# Substitutions in a minibinder against a Campylobacter glycosyltransferase

Target, a Campylobacter glycosyltransferase or possibly one domain of it: MDNYSFSSSGGGVELSFVVPCYNESMNLDSFYLEILNQINTINIQNSKQISCEFIFINDGSTDNTLEILDNLALKDNRVRILNFSRNFGKEAAILAGLQNSSAKATILILLADTFFAFKYILELEHKR

Starting minibinder, 90 residues: MYKSLLDILEDAEEKIENDSDEKKIYVLADSAPEDGKDPSSFEEFEEMLEEAKEEFKKNFEEYVENGDYAEIRIGGKIVAKLGPLELFKQ

Here is the predicted structure of the unmutated complex.
Amino acid sequence: MDNYSFSSSGGGVELSFVVPCYNESMNLDSFYLEILNQINTINIQNSKQISCEFIFINDGSTDNTLEILDNLALKDNRVRILNFSRNFGKEAAILAGLQNSSAKATILILLADTFFAFKYILELEHKR
Amino acid sequence: MYKSLLDILEDAEEKIENDSDEKKIYVLADSAPEDGKDPSSFEEFEEMLEEAKEEFKKNFEEYVENGDYAEIRIGGKIVAKLGPLELFKQ
Repeated sequence: MDNYSFSSSGGGVELSFVVPCYNESMNLDSFYLEILNQINTINIQNSKQISCEFIFINDGSTDNTLEILDNLALKDNRVRILNFSRNFGKEAAILAGLQNSSAKATILILLADTFFAFKYILELEHKR
Repeated sequence: MYKSLLDILEDAEEKIENDSDEKKIYVLADSAPEDGKDPSSFEEFEEMLEEAKEEFKKNFEEYVENGDYAEIRIGGKIVAKLGPLELFKQ
């Protein structure tokens, strides 16, 4: 793929999940499955097929986070990974993920310890 | 304030169905904002992103000298490499 563009023309999705990751090997699988379950629930309840993408940013992890992310990408063609050569920081990872998202609704996921229920939700409106 | 992830996804889906021109960013976290300052408003979020961009630019020559990069990986394969110039060009 000599002229591959990150913003492929086939990426007109409804939801973008932007997920910065630094040493998240313990949380990634359970988080990903929870998101899939929630999307499936919405699809069934509303007779819909919500299109989405997952943009994971591996910010120079020192554990096996990248291996886990690659395994997710093998199983799900909606998964795209931005792999940084080093830790550039959470904010740089967020920026890179947002610049590569294609959806009208972007859900920025800030992973922490083990979790299925989020305590802090900030709704931001971004007009361009 | 406490919402389920399902509530957030349903709100986002409703915005899409109503063909809204607005883009929305939802920030979901399971811990209290840290004293390094998670944003509390869109203006603070924008400032955070601009500061991150400027910090990246300050270190640009170092990143190039070190051979730093980002890879785009799809399906378990590297499909592109981005140097520091390309990472935030858009």

The site included the target's strands around Ile81–Phe84, Thr106–Leu110 and Lys119–Leu124, which paired with binder strands, and its helices around Ile42 and Leu95, which met binder helices. All structures and outcomes here came from a predictive model, and real binding may differ.

Each trial made substitutions in the baseline, the best binder so far.

## Trial 1: Glu13Lys, Val27Leu

Glu13Lys with Val27Leu left computed binding about level. Lys13 gave up a salt bridge to target Lys48 and lay against target Asn46. The longer Leu27, in the binder's first strand, kept valine's contacts and added packing on target Leu122. Neither was retained.

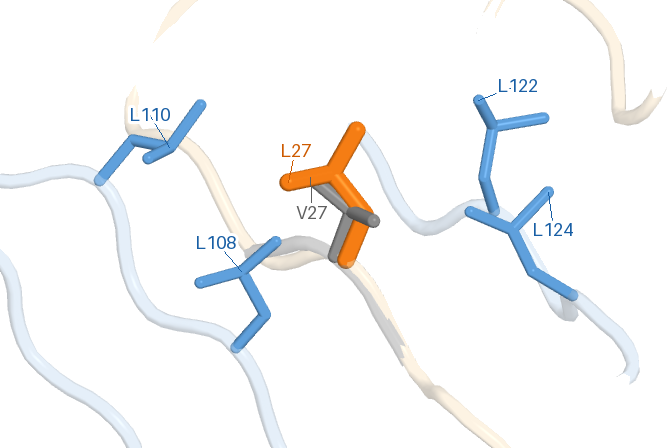
Val27Leu near target Leu108, Leu110 and Leu122, with the old side chain gray, the new one orange and target residues blue. Dashes in these pictures mark polar contacts in a single prediction; only those that persist from model to model count as bonds in the text.

## Trial 2: Tyr2Glu, Leu6Lys

With Tyr2Glu and Leu6Lys, predicted binding hardly moved, and the baseline stayed. Glu2, in the opening loop, rested on target Lys119, which tyrosine had only grazed. In the first helix, Lys6 exchanged hydrophobic contact with target Ile42 for a hydrogen bond to target Gln45, perhaps an even trade.

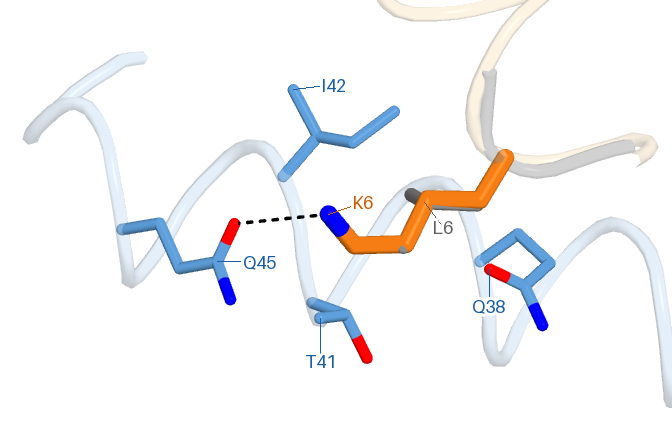
Leu6Lys beside target Gln38, Ile42 and Gln45.

## Trial 3: Ala29Ile, Ala32Ser, Phe42Asn, Val79Ser

Ala29Ile, Ala32Ser, Phe42Asn and Val79Ser made no clear difference to computed binding and were dropped. Ile29 gained packing on target Tyr120 while Ser32 lost it. The smaller Asn42 no longer covered target Glu125 and His126, but Ser79 hydrogen-bonded to target Tyr4. Gains and losses may have cancelled.

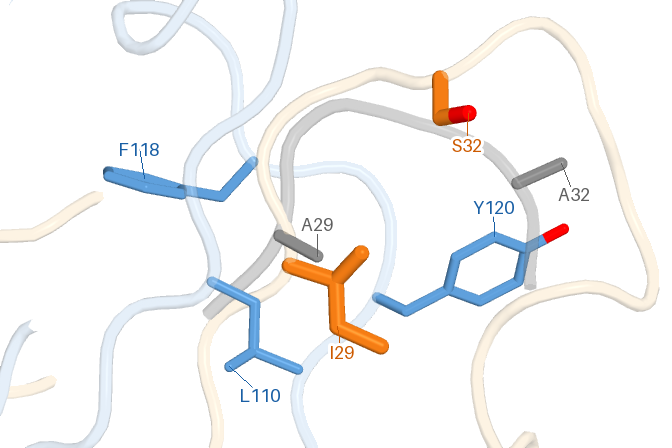
Ala29Ile and Ala32Ser near target Leu110, Phe118 and Tyr120.

## Trial 4: Ala29Gly, Ile74Met

The Ala29Gly, Ile74Met variant was predicted to bind much like the baseline and was set aside. Gly29 still paired with target Tyr120, and now Lys119, through backbone hydrogen bonds, which need no side chain. Met74, in the second strand, kept target Arg80 but lost Tyr4.

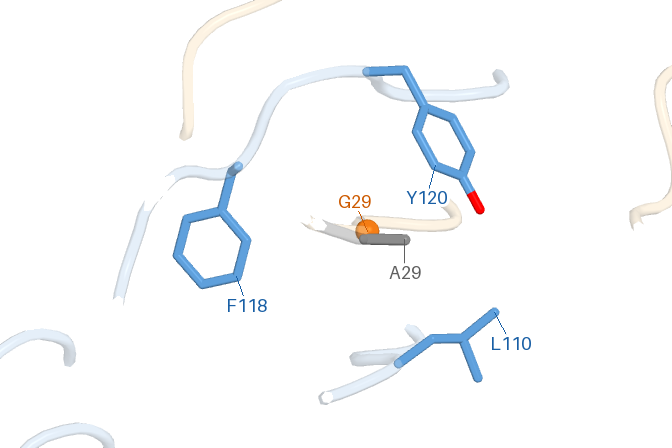
Ala29Gly near target Leu110, Phe118 and Tyr120.

## Trial 5: Leu9Phe, Ser40Lys, Ala52Met, Phe56Tyr

Computed binding went down with Leu9Phe, Ser40Lys, Ala52Met and Phe56Tyr. Phe9 reached target Glu14, Lys48 and Ile50, Met52 added target Ala92, and position 40 remained unengaged. In the second helix, Tyr56 lost phenylalanine's aromatic contact with target Phe88, one possible cost among changes that could not be separated.

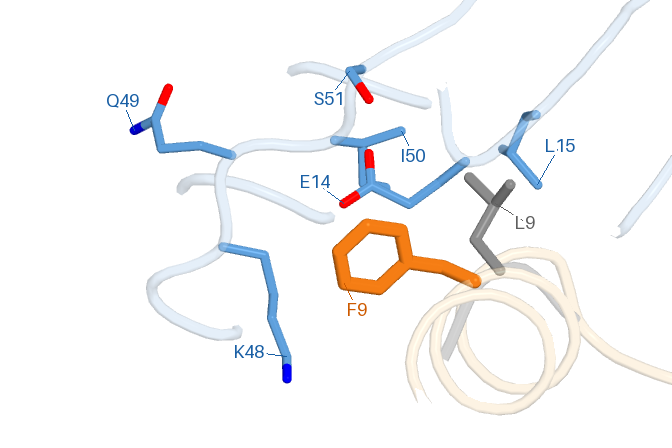
Leu9Phe near target Glu14, Lys48 and Ile50, with the old binder laid onto the new pose.

## Trial 6: Tyr2Trp, Arg73Trp

Tyr2Trp plus Arg73Trp held computed binding steady and was not adopted. Trp2 found no lasting partner. In the second strand, Trp73 gave up arginine's salt bridge to target Asp70 but still covered target Leu66, Ile81 and Asn83, suggesting that a broad side chain could do without the charge.

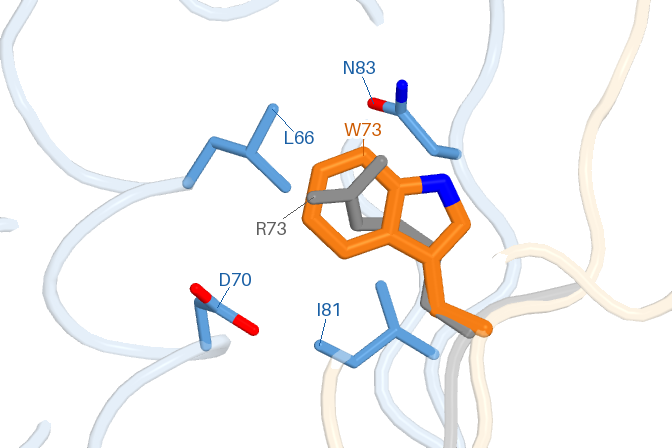
Arg73Trp against target Leu66, Asp70, Ile81 and Asn83.

## Trial 7: Leu28Val, Tyr63Trp

A binder carrying Leu28Val and Tyr63Trp was predicted to bind more weakly. Leu28 had packed on target Ile107, Ile109 and Phe118 and paired with the target's backbone; the shorter valine lost both roles, probably loosening the first strand. Trp63 also lost target Arg86 while keeping Phe88.

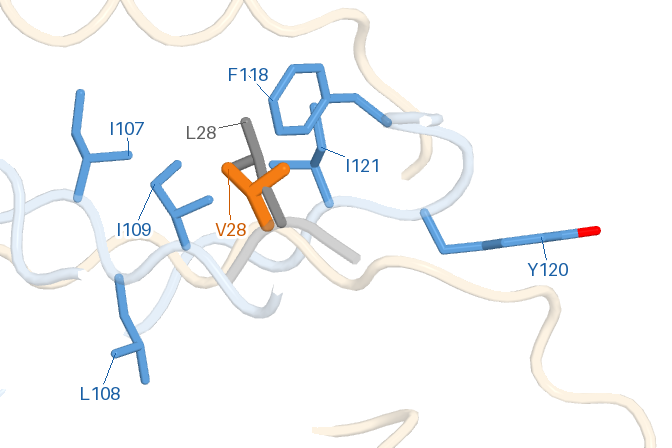
Leu28Val near target Ile107, Leu108, Ile109 and Phe118.

## Trial 8: Leu9Phe, Phe42Tyr

Leu9Phe with Phe42Tyr produced no appreciable change in predicted binding, so the starting design remained the baseline. Phe9 made the same contacts as in trial 5, suggesting it had not caused that decline alone. Tyr42 traded packing on target Leu124 for a backbone hydrogen bond with target Glu125.

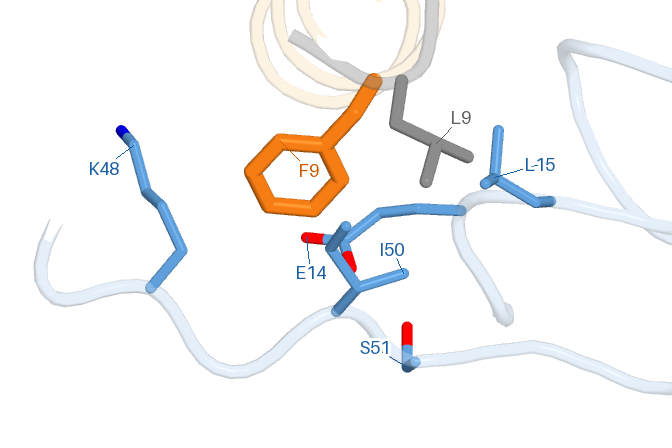
Leu9Phe near target Glu14, Lys48 and Ile50, with the old binder superposed on the new pose.

## Trial 9: Asp19Asn, Tyr26Arg

With Asp19Asn and Tyr26Arg, computed binding went up, and this became the baseline. Loop position 19 had no stable contact before or after. Tyr26 had paired with target Thr106 and Leu108, whereas Arg26 paired with the backbone of target Glu123, whose negative charge could suit arginine.

The pose shifted: binder Val27 took over the pairing with target Thr106 and Leu108, and binder Lys3 bonded to the backbone of target Phe118. This new strand alignment may explain the gain, though neither substitution was tested alone.

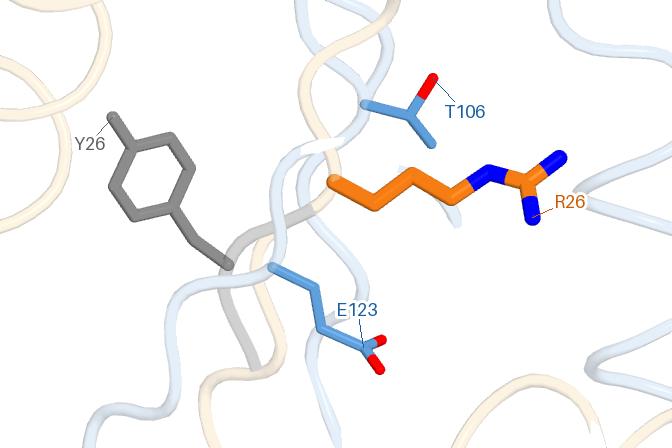
Tyr26Arg near target Thr106 and Glu123, with the old binder laid onto the new pose.

## Trial 10: Val27Leu, Asp30Phe, Phe45Lys, Val79Ile

Val27Leu, Asp30Phe, Phe45Lys and Val79Ile sent computed binding sharply down. Leu27 lost target Tyr120, Phe30 lost backbone pairing with target Lys119, and Ile79 left target Tyr4. In the second helix, Lys45 abandoned target Leu98 and Leu108, a nonpolar patch likely to suit an aromatic ring better than a charge.

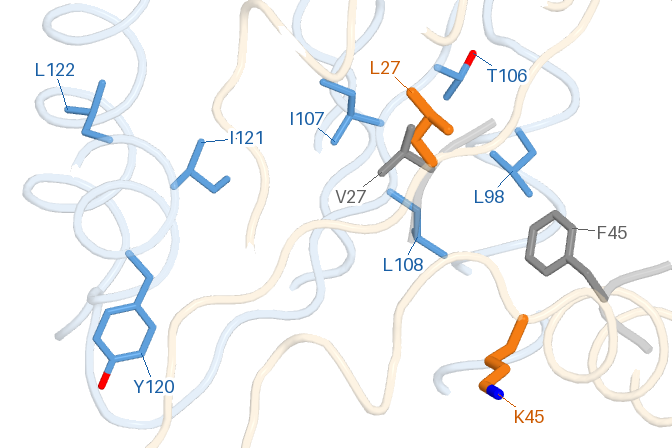
Val27Leu and Phe45Lys near target Leu98, Ile107, Leu108 and Tyr120.

## Trial 11: Glu51Lys, Ala70Val

The Glu51Lys, Ala70Val variant was predicted to bind far more weakly. Position 51 stayed uninvolved, and Val70, in the second strand, met target Phe84 just as alanine had. The pose moved, taking binder Tyr2 and Lys3 off target Phe118, but the local contacts did not explain why.

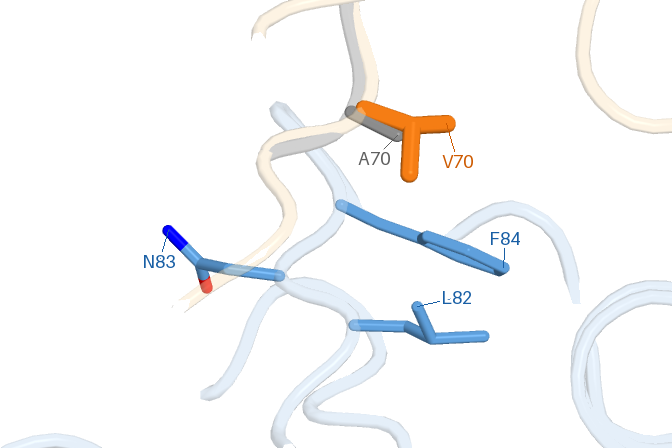
Ala70Val beside target Leu82, Asn83 and Phe84.

## Trial 12: Ala12Met, Asp38Ile, Phe45Lys, Ile74Trp

Computed binding fell steeply with Ala12Met, Asp38Ile, Phe45Lys and Ile74Trp. Met12 gained target Ala105 and Leu122, Ile38 reached target Lys119, and Trp74 swapped target Phe6 for Asn77. Lys45 touched target Ile121 but again left Leu98 and Leu108. Its presence in both steep declines with that loss made it a suspect, without isolating it.

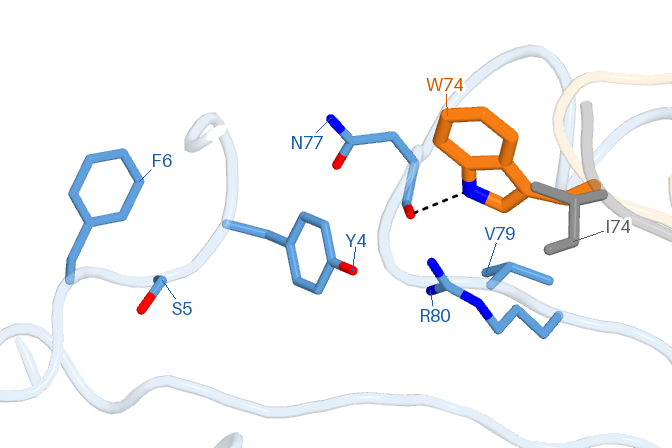
Ile74Trp near target Phe6, Asn77 and Arg80.

## Trial 13: Met48Arg, Phe88Tyr

Met48Arg and Phe88Tyr left predicted binding essentially unchanged and were not kept. Arg48 lost methionine's contact with target Glu91. Near the binder's C-terminus, Tyr88 preserved the ring's packing on target Ala92, Leu95 and Ala96 and added a hydrogen bond to the Ala92 backbone.

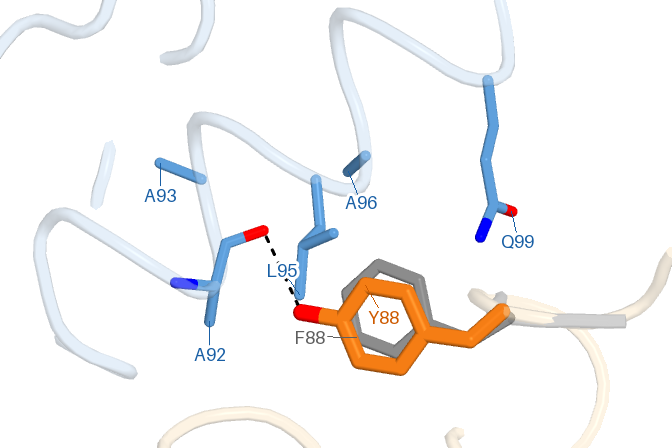
Phe88Tyr against target Ala92, Leu95 and Ala96.

## Trial 14: Tyr2Leu, Arg73Lys

Tyr2Leu together with Arg73Lys brought computed binding down. In the baseline pose, Tyr2 lay on target Ala117, Phe118 and Lys119, which leucine left. Lys73 kept the salt bridge to target Asp70 but lost packing on target Leu66, Ile81 and Asn83. Either loss could have mattered.

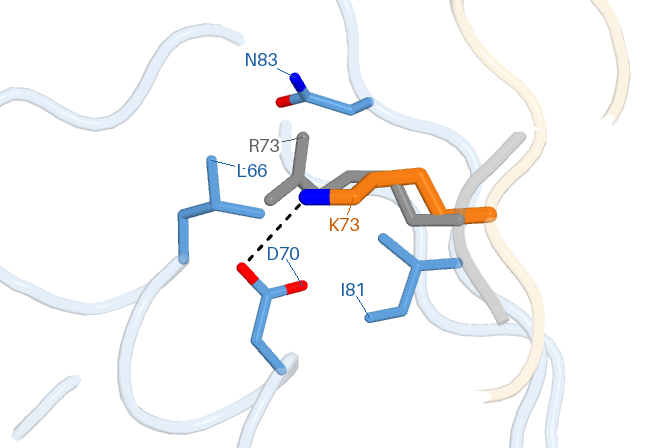
Arg73Lys near target Leu66, Asp70, Ile81 and Asn83.

## Trial 15: Leu6Lys, Val27Ile, Ala32Glu, Met48Arg

The variant with Leu6Lys, Val27Ile, Ala32Glu and Met48Arg was predicted to bind more tightly and became the baseline. Ile27 kept valine's strand-friendly branching and contacts while extending to target Leu122. Lys6 retained only target Gln38, Glu32 stayed on target Ala112, and Arg48 again left target Glu91.

Elsewhere, binder Asp38 formed a salt bridge with target Lys119, as it also had in trial 13. Better filling by Ile27 was a plausible contributor, but the gain belonged to the whole set.

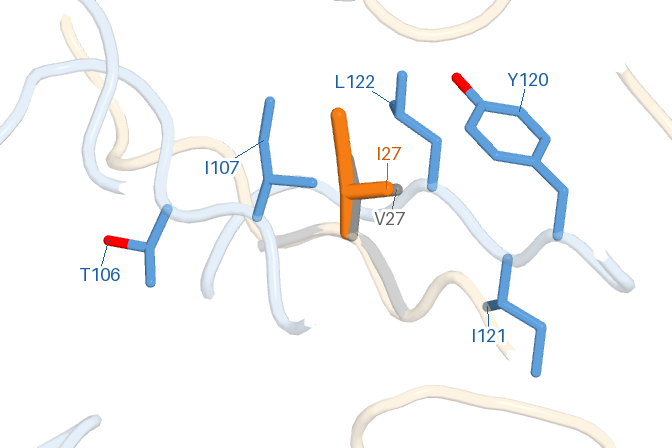
Val27Ile among target Ile107, Tyr120 and Leu122.

## Trial 16: Leu5Glu, Glu17Gln, Ser31Thr, Glu43Arg

Predicted binding dropped heavily after Leu5Glu, Glu17Gln, Ser31Thr and Glu43Arg. Glu5 lost contact with target Glu34, possibly through repulsion, and neutral Gln17 lost a salt bridge to target Lys48. Thr31 gave up serine's hydrogen bonds to the backbone of target Leu110, Ala112 and Thr114, perhaps because its methyl group crowded the loop. Arg43 lost hydrogen bonds to target Glu123 and His126.

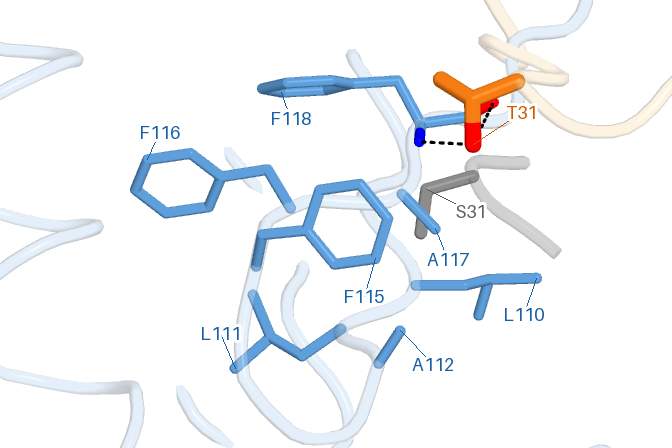
Ser31Thr near target Leu110, Ala112 and Phe118.

## Trial 17: Lys6Leu, Ile27Phe, Asn59Lys, Asp68Glu

Lys6Leu, Ile27Phe, Asn59Lys and Asp68Glu gave a binder predicted to bind much more weakly. Its placement was too uncertain to read contacts from. Leucine had been tolerated at position 6, and Asn59 had no regular partner. Phe27 may have been too bulky between target Ile107, Tyr120 and Leu122, or the longer Glu68 may have upset aspartate's bonds to target Ser85 and Arg86.

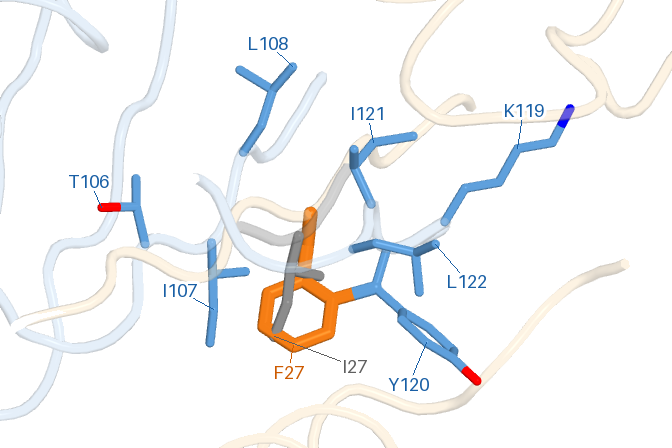
Ile27Phe near target Ile107, Tyr120 and Leu122.

## Trial 18: Leu5Arg, Asp38Pro

Computed binding went far down with Leu5Arg and Asp38Pro. Arg5 left target Glu34 and Ile35 for Phe116, keeping Phe118, while Pro38 removed the loop's salt bridge to target Lys119. Both charges tried at position 5 accompanied large declines, suggesting a preference for a nonpolar side chain.

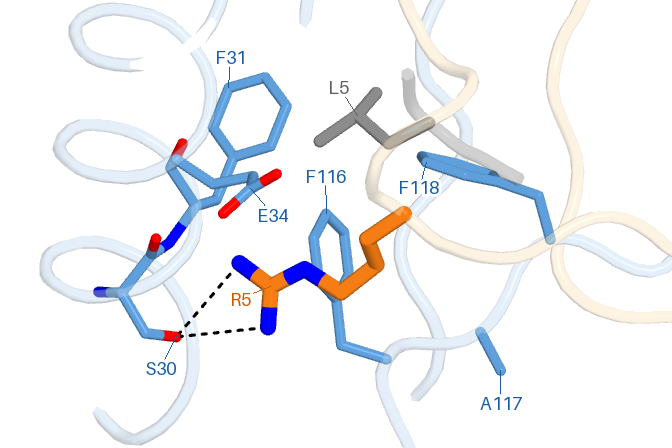
Leu5Arg near target Glu34, Phe116 and Phe118, with the old binder laid onto the new pose.

## Trial 19: Arg73Lys, Phe88Tyr

With Arg73Lys and Phe88Tyr, the binder was predicted to bind more weakly. Lys73 again kept its salt bridge but lost packing on target Ile81 and Asn83. Tyr88 bonded to target Ala92 but slipped off Ala96. Since Tyr88 had been tolerated in trial 13, lysine's narrower side chain seemed the likelier cause.

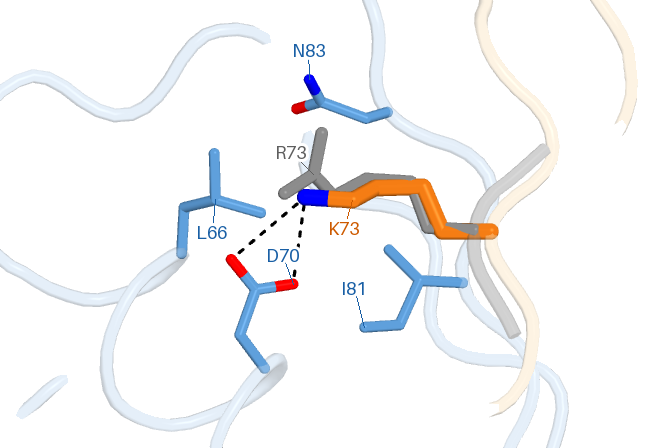
Arg73Lys beside target Asp70, Ile81 and Asn83.

## What the predictions favored

The best design came from trial 15 and was predicted to bind far more tightly than the start, with a confidently modelled interface. It carried Leu6Lys, Asp19Asn, Tyr26Arg, Val27Ile, Ala32Glu and Met48Arg.

Final sequence: MYKSLKDILEDAEEKIENNSDEKKIRILADSEPEDGKDPSSFEEFEERLEEAKEEFKKNFEEYVENGDYAEIRIGGKIVAKLGPLELFKQ

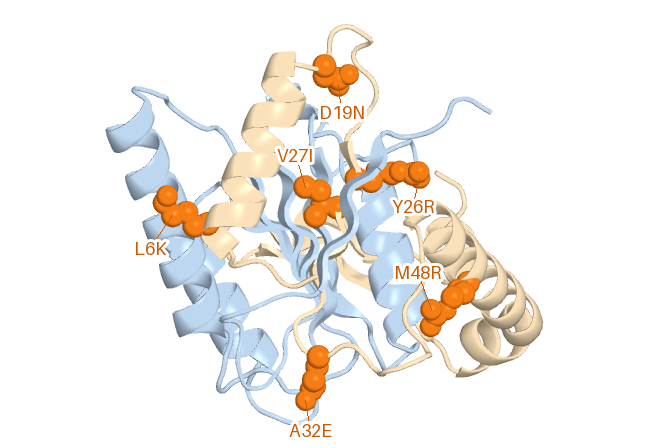
The final complex, with the target pale blue, the binder pale orange and side chains that differ from the start as orange spheres.

The predictions favored a binder strand, residues 25–30, paired with the target's backbone along Lys104–Leu110 and Lys119–Glu123. Binder Arg26 supplied a positive charge for target Glu123, while Ile27 and Leu28 provided medium-sized aliphatic packing. The small Ser31 hydrogen-bonded to the adjoining target loop.

Around this core, the favored binder had nonpolar Leu5 on target Ile35 and Phe118, and aromatic residues at positions 2, 45, 56 and 88. Its acidic residues 17, 38 and 68 met target Lys48, Lys119 and Arg86. Its second strand paired with target Ile81 and Asn83, where position 73 appeared to need breadth more than charge.

The predictions argued against charge at binder positions 5 and 45, lysine at 73, a shorter residue at 28, and possibly an aromatic ring at 27. These preferences were inferences from grouped substitutions, and added contacts alone often brought no computed gain.